# Shaping a helical minibinder against an Arm DNA-binding protein

The starting design was a 76-residue minibinder with three helices, and it sat in no reliably defined position on its target. That target was an Arm DNA-binding domain-containing protein from Tannerella forsythia, possibly just one domain of it.

Target sequence: MKSTFRILFYVKRDKQRADGTAPIMCRITVDGQASRFNTKMNINPVYWDAKAAAATGRTKEAMEINSFLNEIKTSIYKFITIC

Starting binder sequence: DEEEDDTAFRALLLSAEAEFRAEGPTRRAAIRFLRSVPRFLRRAGRRGVSAEQEFRFLRAFLRVLPSLAEAVAEEQ

In silico complex, binder last:
């Protein structure tokens, strides 16, 4: 009966490039089973707020990243909630 | 060839969608469908498909989710 669902965005610091950016990953956990995918967005970890799971600042790049991450979260939550 | 890669992505997405519809709109099928995204993206990355093409695939996947959710809702 108990069903759990979580979405987490995190930066994979072990894949940080020479330019200082690292990929933003999405982890989806459903009933204890996790799946991960690369969002294809990269960010310098200095500009990543891990507590908020979001890019900081008001640059065009930060806003585009946060808009896309929100789209992923909203779309997946809607899908899982109905099913 | 960008067109060839886009066609391959569409075929993979259609296959995953067909599997979801064939199993029925269940929680198990939804989880299986969501798990297909990481599998496809890893395969595309190993083939050297561009990040922009992988991004378009992810966007196409997200666009399919509302259609599938509505199909589930209509059965209720």
């Amino acid at each position: 009966m108990k069903s759990t669902f979580r979405i987490l965005f995190y930066v994979k610091r072990d894949k940080q490039r020479a330019d200082g950016t690292a990929p933003i990953m999405c982890r989806i956990t459903v009933d204890g089973q996790a799946s991960r995918f690369n969002t294809k967005m990269n960010i310098n970890p200095v500009y990543w707020d891990a507590k908020a799971a979001a890019a900081t600042g008001r640059t065009k790049e930060a806003m585009e990243i946060n808009s896309f991450l929100n789209e992923i979260k909203t779309s997946i939550y809607k899908f899982i909630t109905i099913c | 060839d960008e067109e060839e890669d886009d066609t391959a992505f569409r075929a993979l997405l259609l296959s995953a969608e067909a599997e979801f519809r064939a199993e029925g709109p269940t929680r198990r099928a939804a989880i299986r469908f969501l798990r297909s995204v990481p599998r496809f993206l890893r395969r595309a990355g190993r083939r050297g498909v561009s990040a922009e093409q992988e991004f378009r695939f992810l966007r196409a996947f997200l666009r399919v989710l509302p259609s599938l959710a509505e199909a589930v809702a209509e059965e209720q």

All structures and outcomes described here were computed, so they are plausible predictions that no experiment has checked. Each round made one or more replacements in the template, meaning the best design so far, and was judged against it. Replacement positions always refer to the binder.

## The three helices

Round 1 changed F to L at position 20, L to F at position 34 and E to S at position 54, in helices 1, 2 and 3 respectively. The variant was expected to bind more weakly than the template. Neither design had a dependable placement on the target, so contacts could not explain the loss.

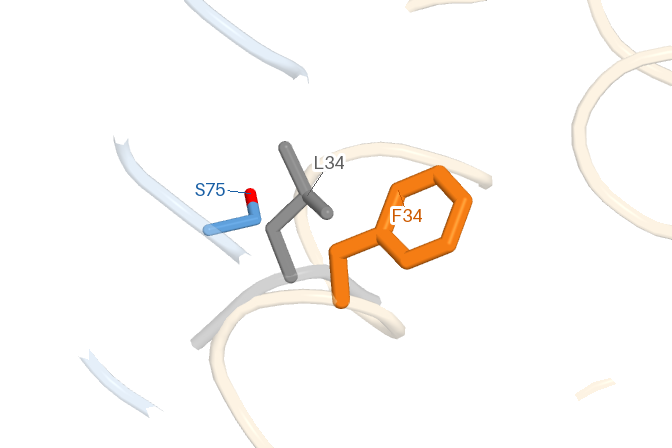
L to F at position 34 near target S75, with the old binder laid onto the new pose and the old side chain gray, the new one orange and target residues blue. Here and below, any dashes link polar atoms that lie close in one sampled model; only those that persist from model to model count as bonds in the text.

Round 2 tried F to L at position 20 alone, and the verdict was poorer predicted binding. The placement remained uncertain. Leucine is hydrophobic but smaller than phenylalanine, so the broad aromatic ring may have been useful in helix 1.

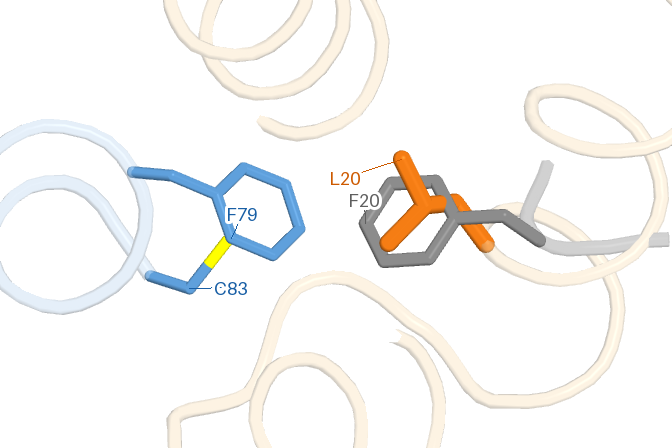
F to L at position 20, with target F79 and C83.

Round 3 evaluated A to G at position 51 with R to A at position 59, both in helix 3, and the pair hurt predicted binding. There were again no trustworthy contacts to compare. Glycine can loosen a helix and alanine lacks arginine's reach and charge, so either could have contributed.

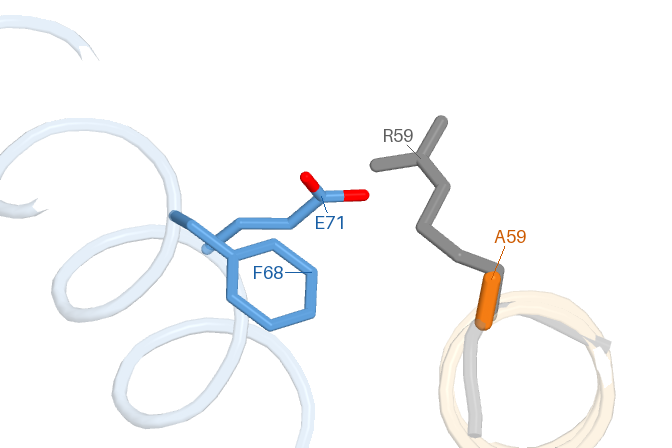
R to A at position 59, with target F68 and E71.

Given L to S at position 58, the round 4 variant was expected to fall short of the template. A hydrophobic side chain in helix 3 had become small and polar, perhaps removing surface useful for docking, though neither design settled clearly enough to show this.

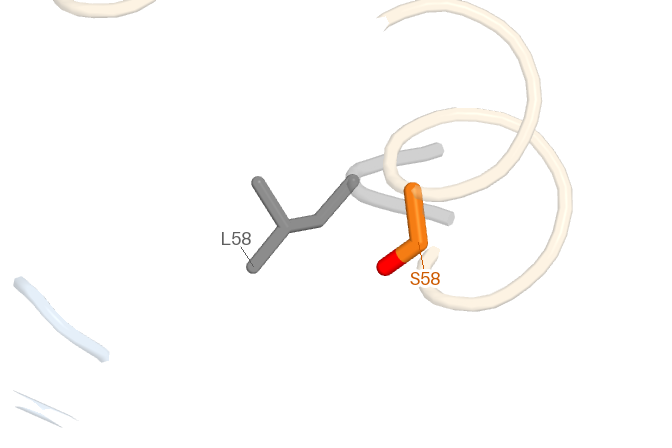
L to S at position 58, with the old binder laid onto the new pose.

Once round 5 changed A to W at position 30 in helix 2 and F to Y at position 55 in helix 3, the modelled interaction was undermined. One replacement added much bulk and the other a hydroxyl group, but without a reliable arrangement the cause stayed open. The starting design remained the template.

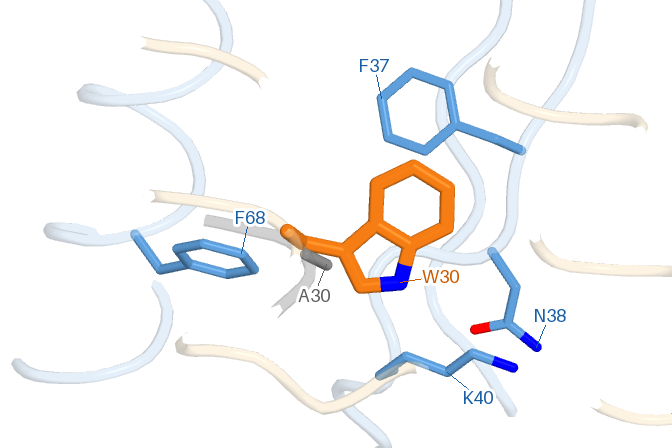
A to W at position 30, with the old binder laid onto the new pose and target F37, N38, K40 and F68 drawn.

## Helices 2 and 3 against the target's strands and helix

After round 6 changed R to M at position 35 and A to T at position 69, the predicted affinity was higher. The binder now took up a definite position. Its M35, in helix 2, lay against target strand residues I28 and S35, while its T69, in helix 3, only grazed target K78, F79 and I82.

Methionine is flexible like arginine but uncharged, which plausibly suited the neighboring isoleucine. The replacements were not tested separately, however, and both passed into the new template.

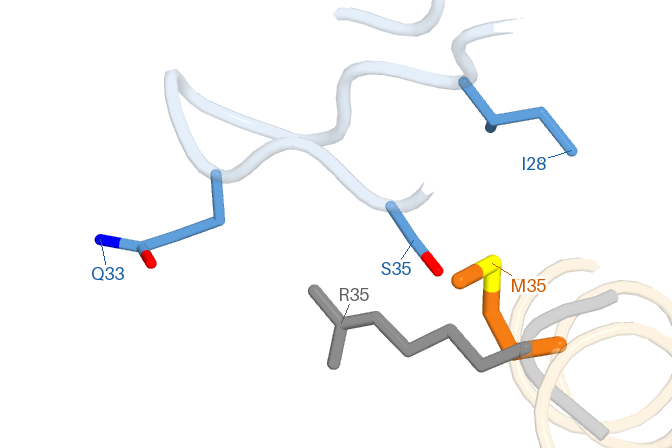
R to M at position 35, with target I28, Q33 and S35.

Round 7 changed G to E at position 45 in helix 2, and the result was greatly improved predicted binding. Neither side chain held a lasting contact with the target. The gains appeared elsewhere: binder R27 and target C83 formed a hydrogen bond between their backbones, binder P38 met target S35, and binder T69 settled against target F79.

Glutamate favors a helix much more than glycine does, so it may have steadied helix 2 and acted indirectly. E45 was carried forward.

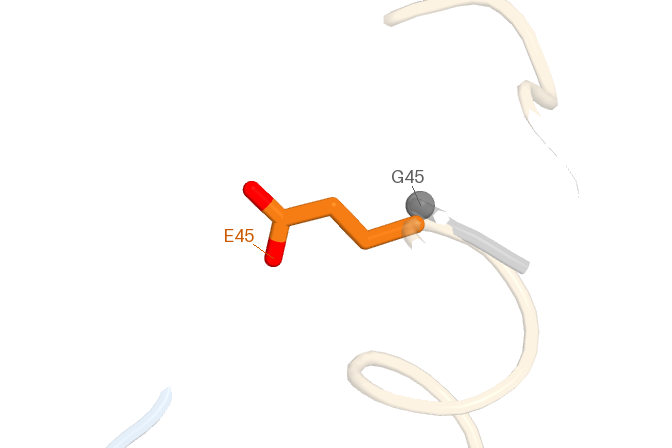
G to E at position 45 of the binder.

Round 8 evaluated L to F at position 34, F to Y at position 55 and L to M at position 68, which together hurt predicted binding severely. In the template, binder L34 had nestled among target F5, I76, F79 and I80. Binder F55 had rested against target K40, M41 and F68, and binder L68 against target F79.

The variant lost its defined placement altogether. Crowding at position 34 or an awkwardly buried hydroxyl at position 55 were possible causes, but no single replacement could be blamed, and none was kept.

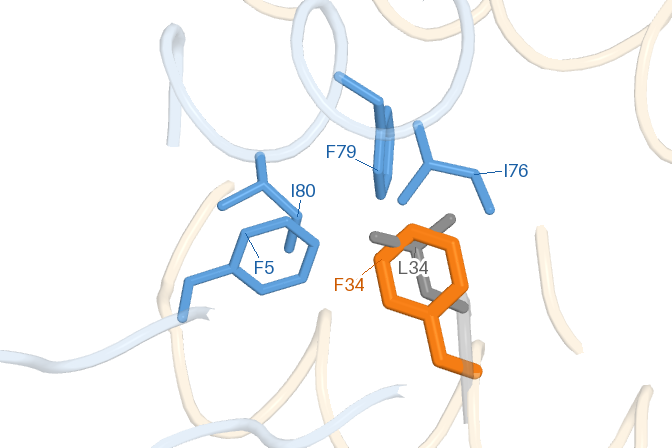
L to F at position 34, with target F5, I76, F79 and I80.

Given L to V at position 34, the round 9 variant was expected to surpass the template. Valine still touched target F5, I76 and F79 but no longer reached I80. Meanwhile binder I31 gained contact with target F5, and binder L62 with target E71.

A smaller hydrophobic side chain may have let the surrounding residues seat more closely. That reading also fitted the losses in both rounds containing the larger phenylalanine. V34 entered the template.

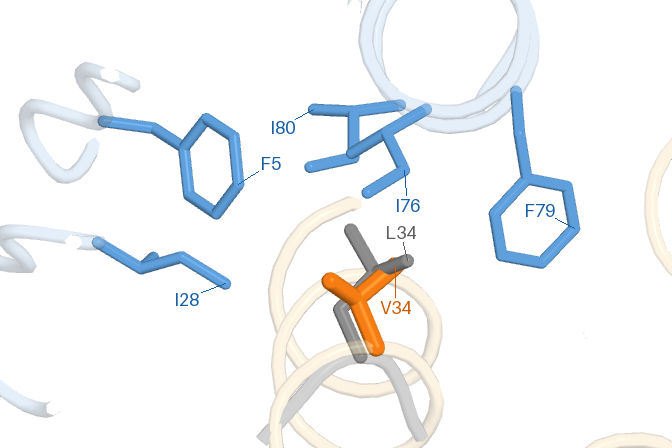
L to V at position 34, with target F5, I28, I76, F79 and I80.

Once round 10 changed P to A at position 38, E to Q at position 54 and P to R at position 66, the modelled interaction was strengthened. Binder P38 had leaned on target S35 and F37, whereas alanine only skimmed that region. Binder Q54 stayed against target K40, with a hydrogen bond in place of a salt bridge. Position 66, previously without a steady partner, formed a salt bridge to target E71.

Elsewhere, binder E45 now touched and hydrogen-bonded to target N38, and binder M35 picked up contact with target S35. Binder V34 lost target F5, and binder V37 lost target F37. Because proline disrupts helical hydrogen bonding, removing it may have regularized both helices, although the credit could not be divided. All three replacements were kept.

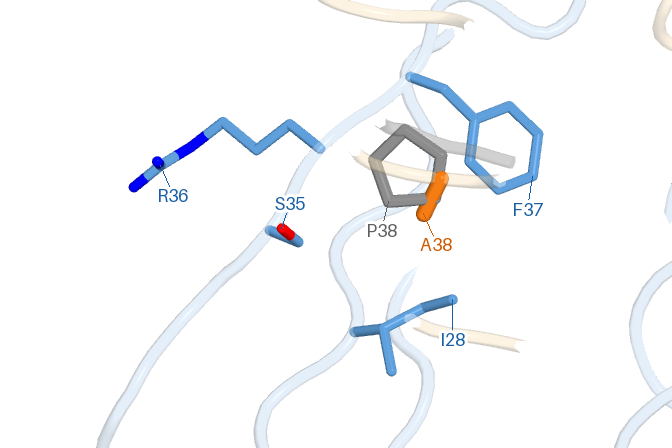
P to A at position 38, with target I28, S35, R36 and F37.

After round 11 changed I to L at position 31 in helix 2, the predicted affinity was about the same. Both isomers lay against target F5, V30 and I80, suggesting that this hydrophobic patch tolerated either branching pattern. The template retained I31.

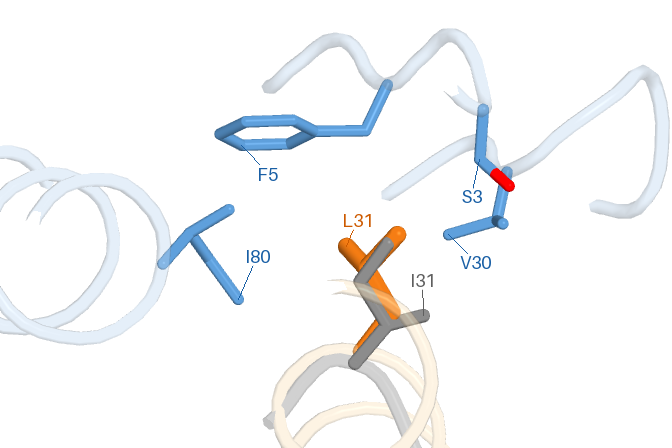
I to L at position 31, with target S3, F5, V30 and I80.

## Helix 3 beside target K40 and E71

Round 12 changed A to G at position 51, and predicted binding was essentially unaffected. Either residue only brushed target K40, although binder V72 lost its contact with target C83. This hinted that position 59 had caused the loss in round 3, but the templates differed too much to be sure. A51 stayed.

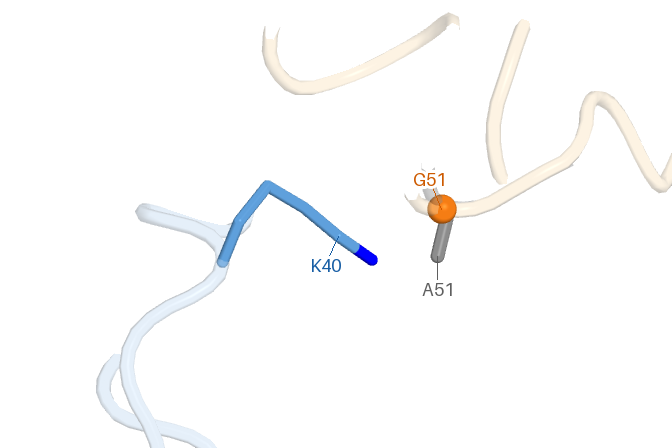
A to G at position 51, with target K40.

Round 13 evaluated R to N at position 66 with T to H at position 69, which neither clearly helped nor hurt predicted binding. Position 66 exchanged its salt bridge to target E71 for a hydrogen bond to target S75. Histidine kept threonine's contacts with target K78 and I82 and also reached F79. The effects may have been small or may have cancelled, and the template was unchanged.

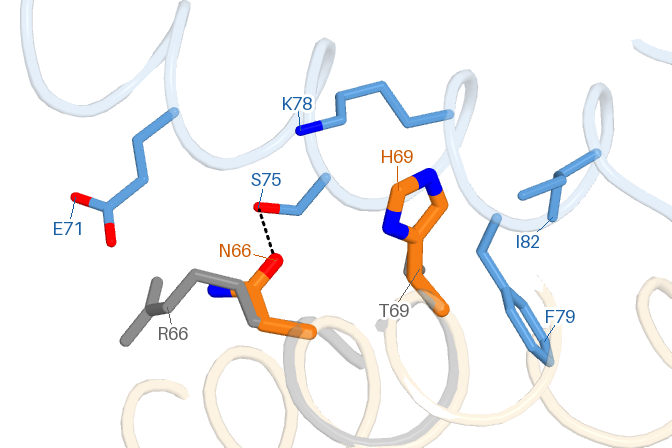
T to H at position 69 and R to N at position 66, with target E71, S75, K78, F79 and I82.

Given R to K at position 59, the round 14 variant was expected to roughly equal the template. Lysine remained against target F68 but lost the salt bridge to target E71, while binder A38 gained contact with target F37. That bridge seemed dispensable, perhaps because binder R66 could pair with the same glutamate. R59 was retained.

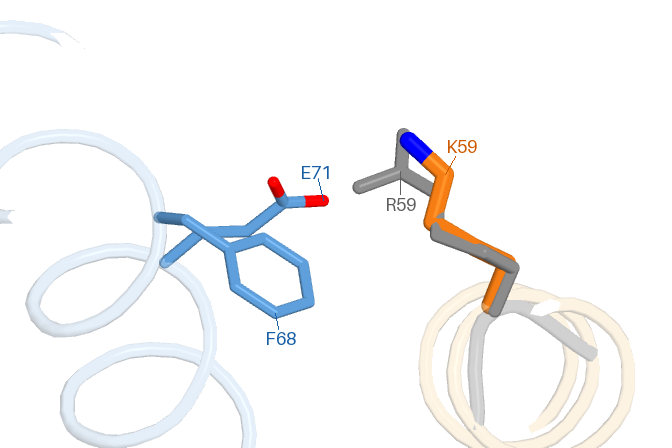
R to K at position 59, with target F68 and E71.

Once round 15 changed A to P at position 51, the modelled interaction was preserved at about the template's level. Proline, like alanine, made only glancing contact with target K40. The position lay near the start of helix 3, where proline is generally easier to accommodate. The replacement was not adopted.

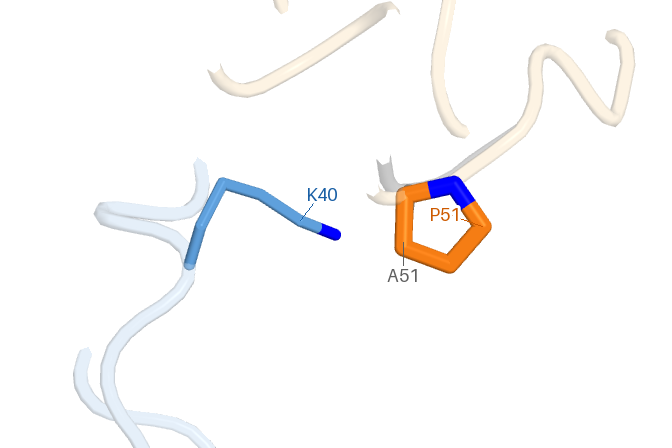
A to P at position 51, with target K40.

## The ends of helix 2

After round 16 changed R to Y at position 42, the predicted affinity was much the same. Both side chains rested against target R36, so removing a positive charge beside that arginine brought no evident benefit. Binder A38 gained contact with target F37 and binder E45 formed a salt bridge to target K40, yet these additions did not translate into an advantage. R42 stayed.

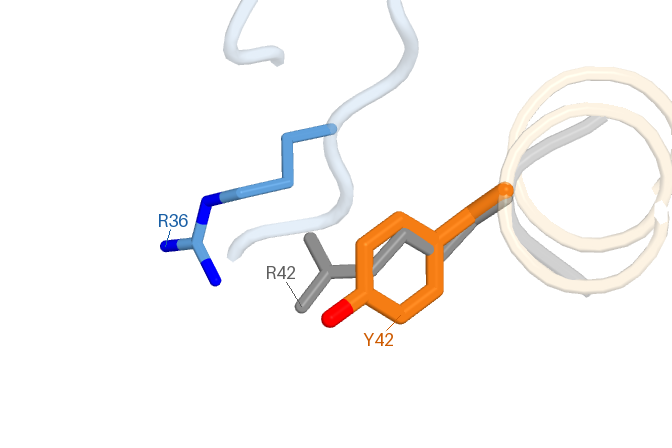
R to Y at position 42, with target R36.

Round 17 changed E to K at position 45, and the outcome was poorer predicted binding. Glutamate had touched and hydrogen-bonded to target N38. Lysine gave this up and brought a positive charge close to target K12, while binder M35 lost contact with target S35. Since lysine also suits helices, repulsion and the missing hydrogen bond were likelier causes than a loosened helix. The template kept E45.

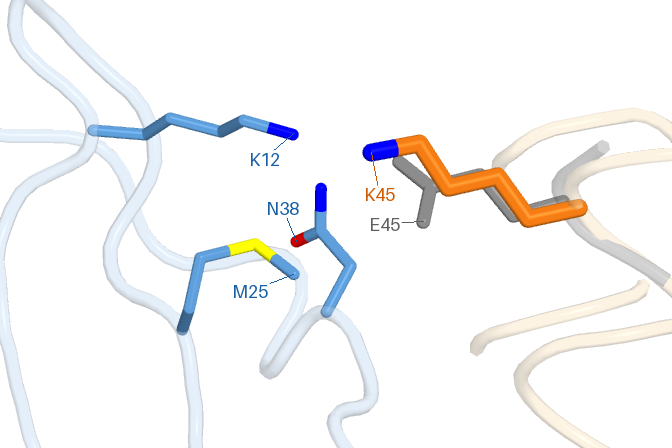
E to K at position 45, with target K12, M25 and N38.

Round 18 changed R to Q at position 27, after which the predicted affinity was about unchanged. Arginine had lain against target K2 and I80 and hydrogen-bonded to the backbone of target S3. Glutamine touched target M1 and I80 without that bond. Binder V34 gained target I80 as binder I31 lost target F5, suggesting that this edge could rearrange at little cost. R27 was retained.

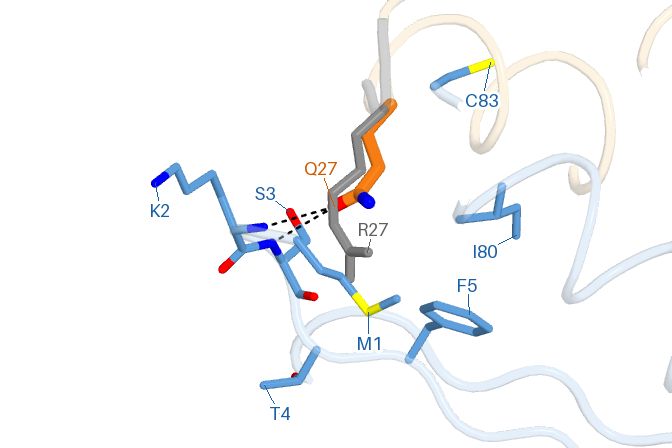
R to Q at position 27, with target M1, K2, S3, F5 and I80 among the residues drawn.

## The whole interface

The best design was the template produced in round 10. It carried V34, M35, A38, E45, Q54, R66 and T69, had a confidently modelled interface, and was predicted to bind far better than the starting design.

Final binder sequence: DEEEDDTAFRALLLSAEAEFRAEGPTRRAAIRFVMSVARFLRRAERRGVSAEQQFRFLRAFLRVLRSLTEAVAEEQ

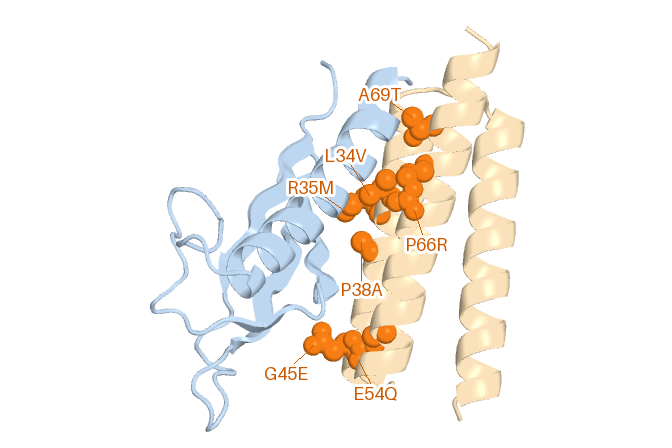
The final complex, with the target pale blue, the binder pale orange and side chains that differ from the start as orange spheres.

The predictions favored a binder that covered the target's hydrophobic helix. Binder F20, A30, F33, V34, L65 and L68 surrounded target F79, while binder F55, L58, R59 and L62 gathered around target F68. On the target's strands, binder I31 met F5 and V30, binder M35 met I28 and V30, and binder L41 met F37. Within this core the predictions favored compact valine at position 34 and accepted isoleucine or leucine at 31. Phenylalanine at 20 and leucine at 58 beat their alternatives on the starting design, and methionine at 35 was supported only as part of a pair.

Around the core, the predictions favored glutamate at position 45, near target N38 and K12, and probably helices free of proline at 38 and 66. Positions 27, 42, 51, 59, 66 and 69 tolerated some variation, and either salt bridge to target E71 could be given up while the other arginine remained. The choices to avoid, as far as the predictions went, were glycine or lysine at 45, a small polar residue at 58, and the combination of phenylalanine at 34, tyrosine at 55 and methionine at 68.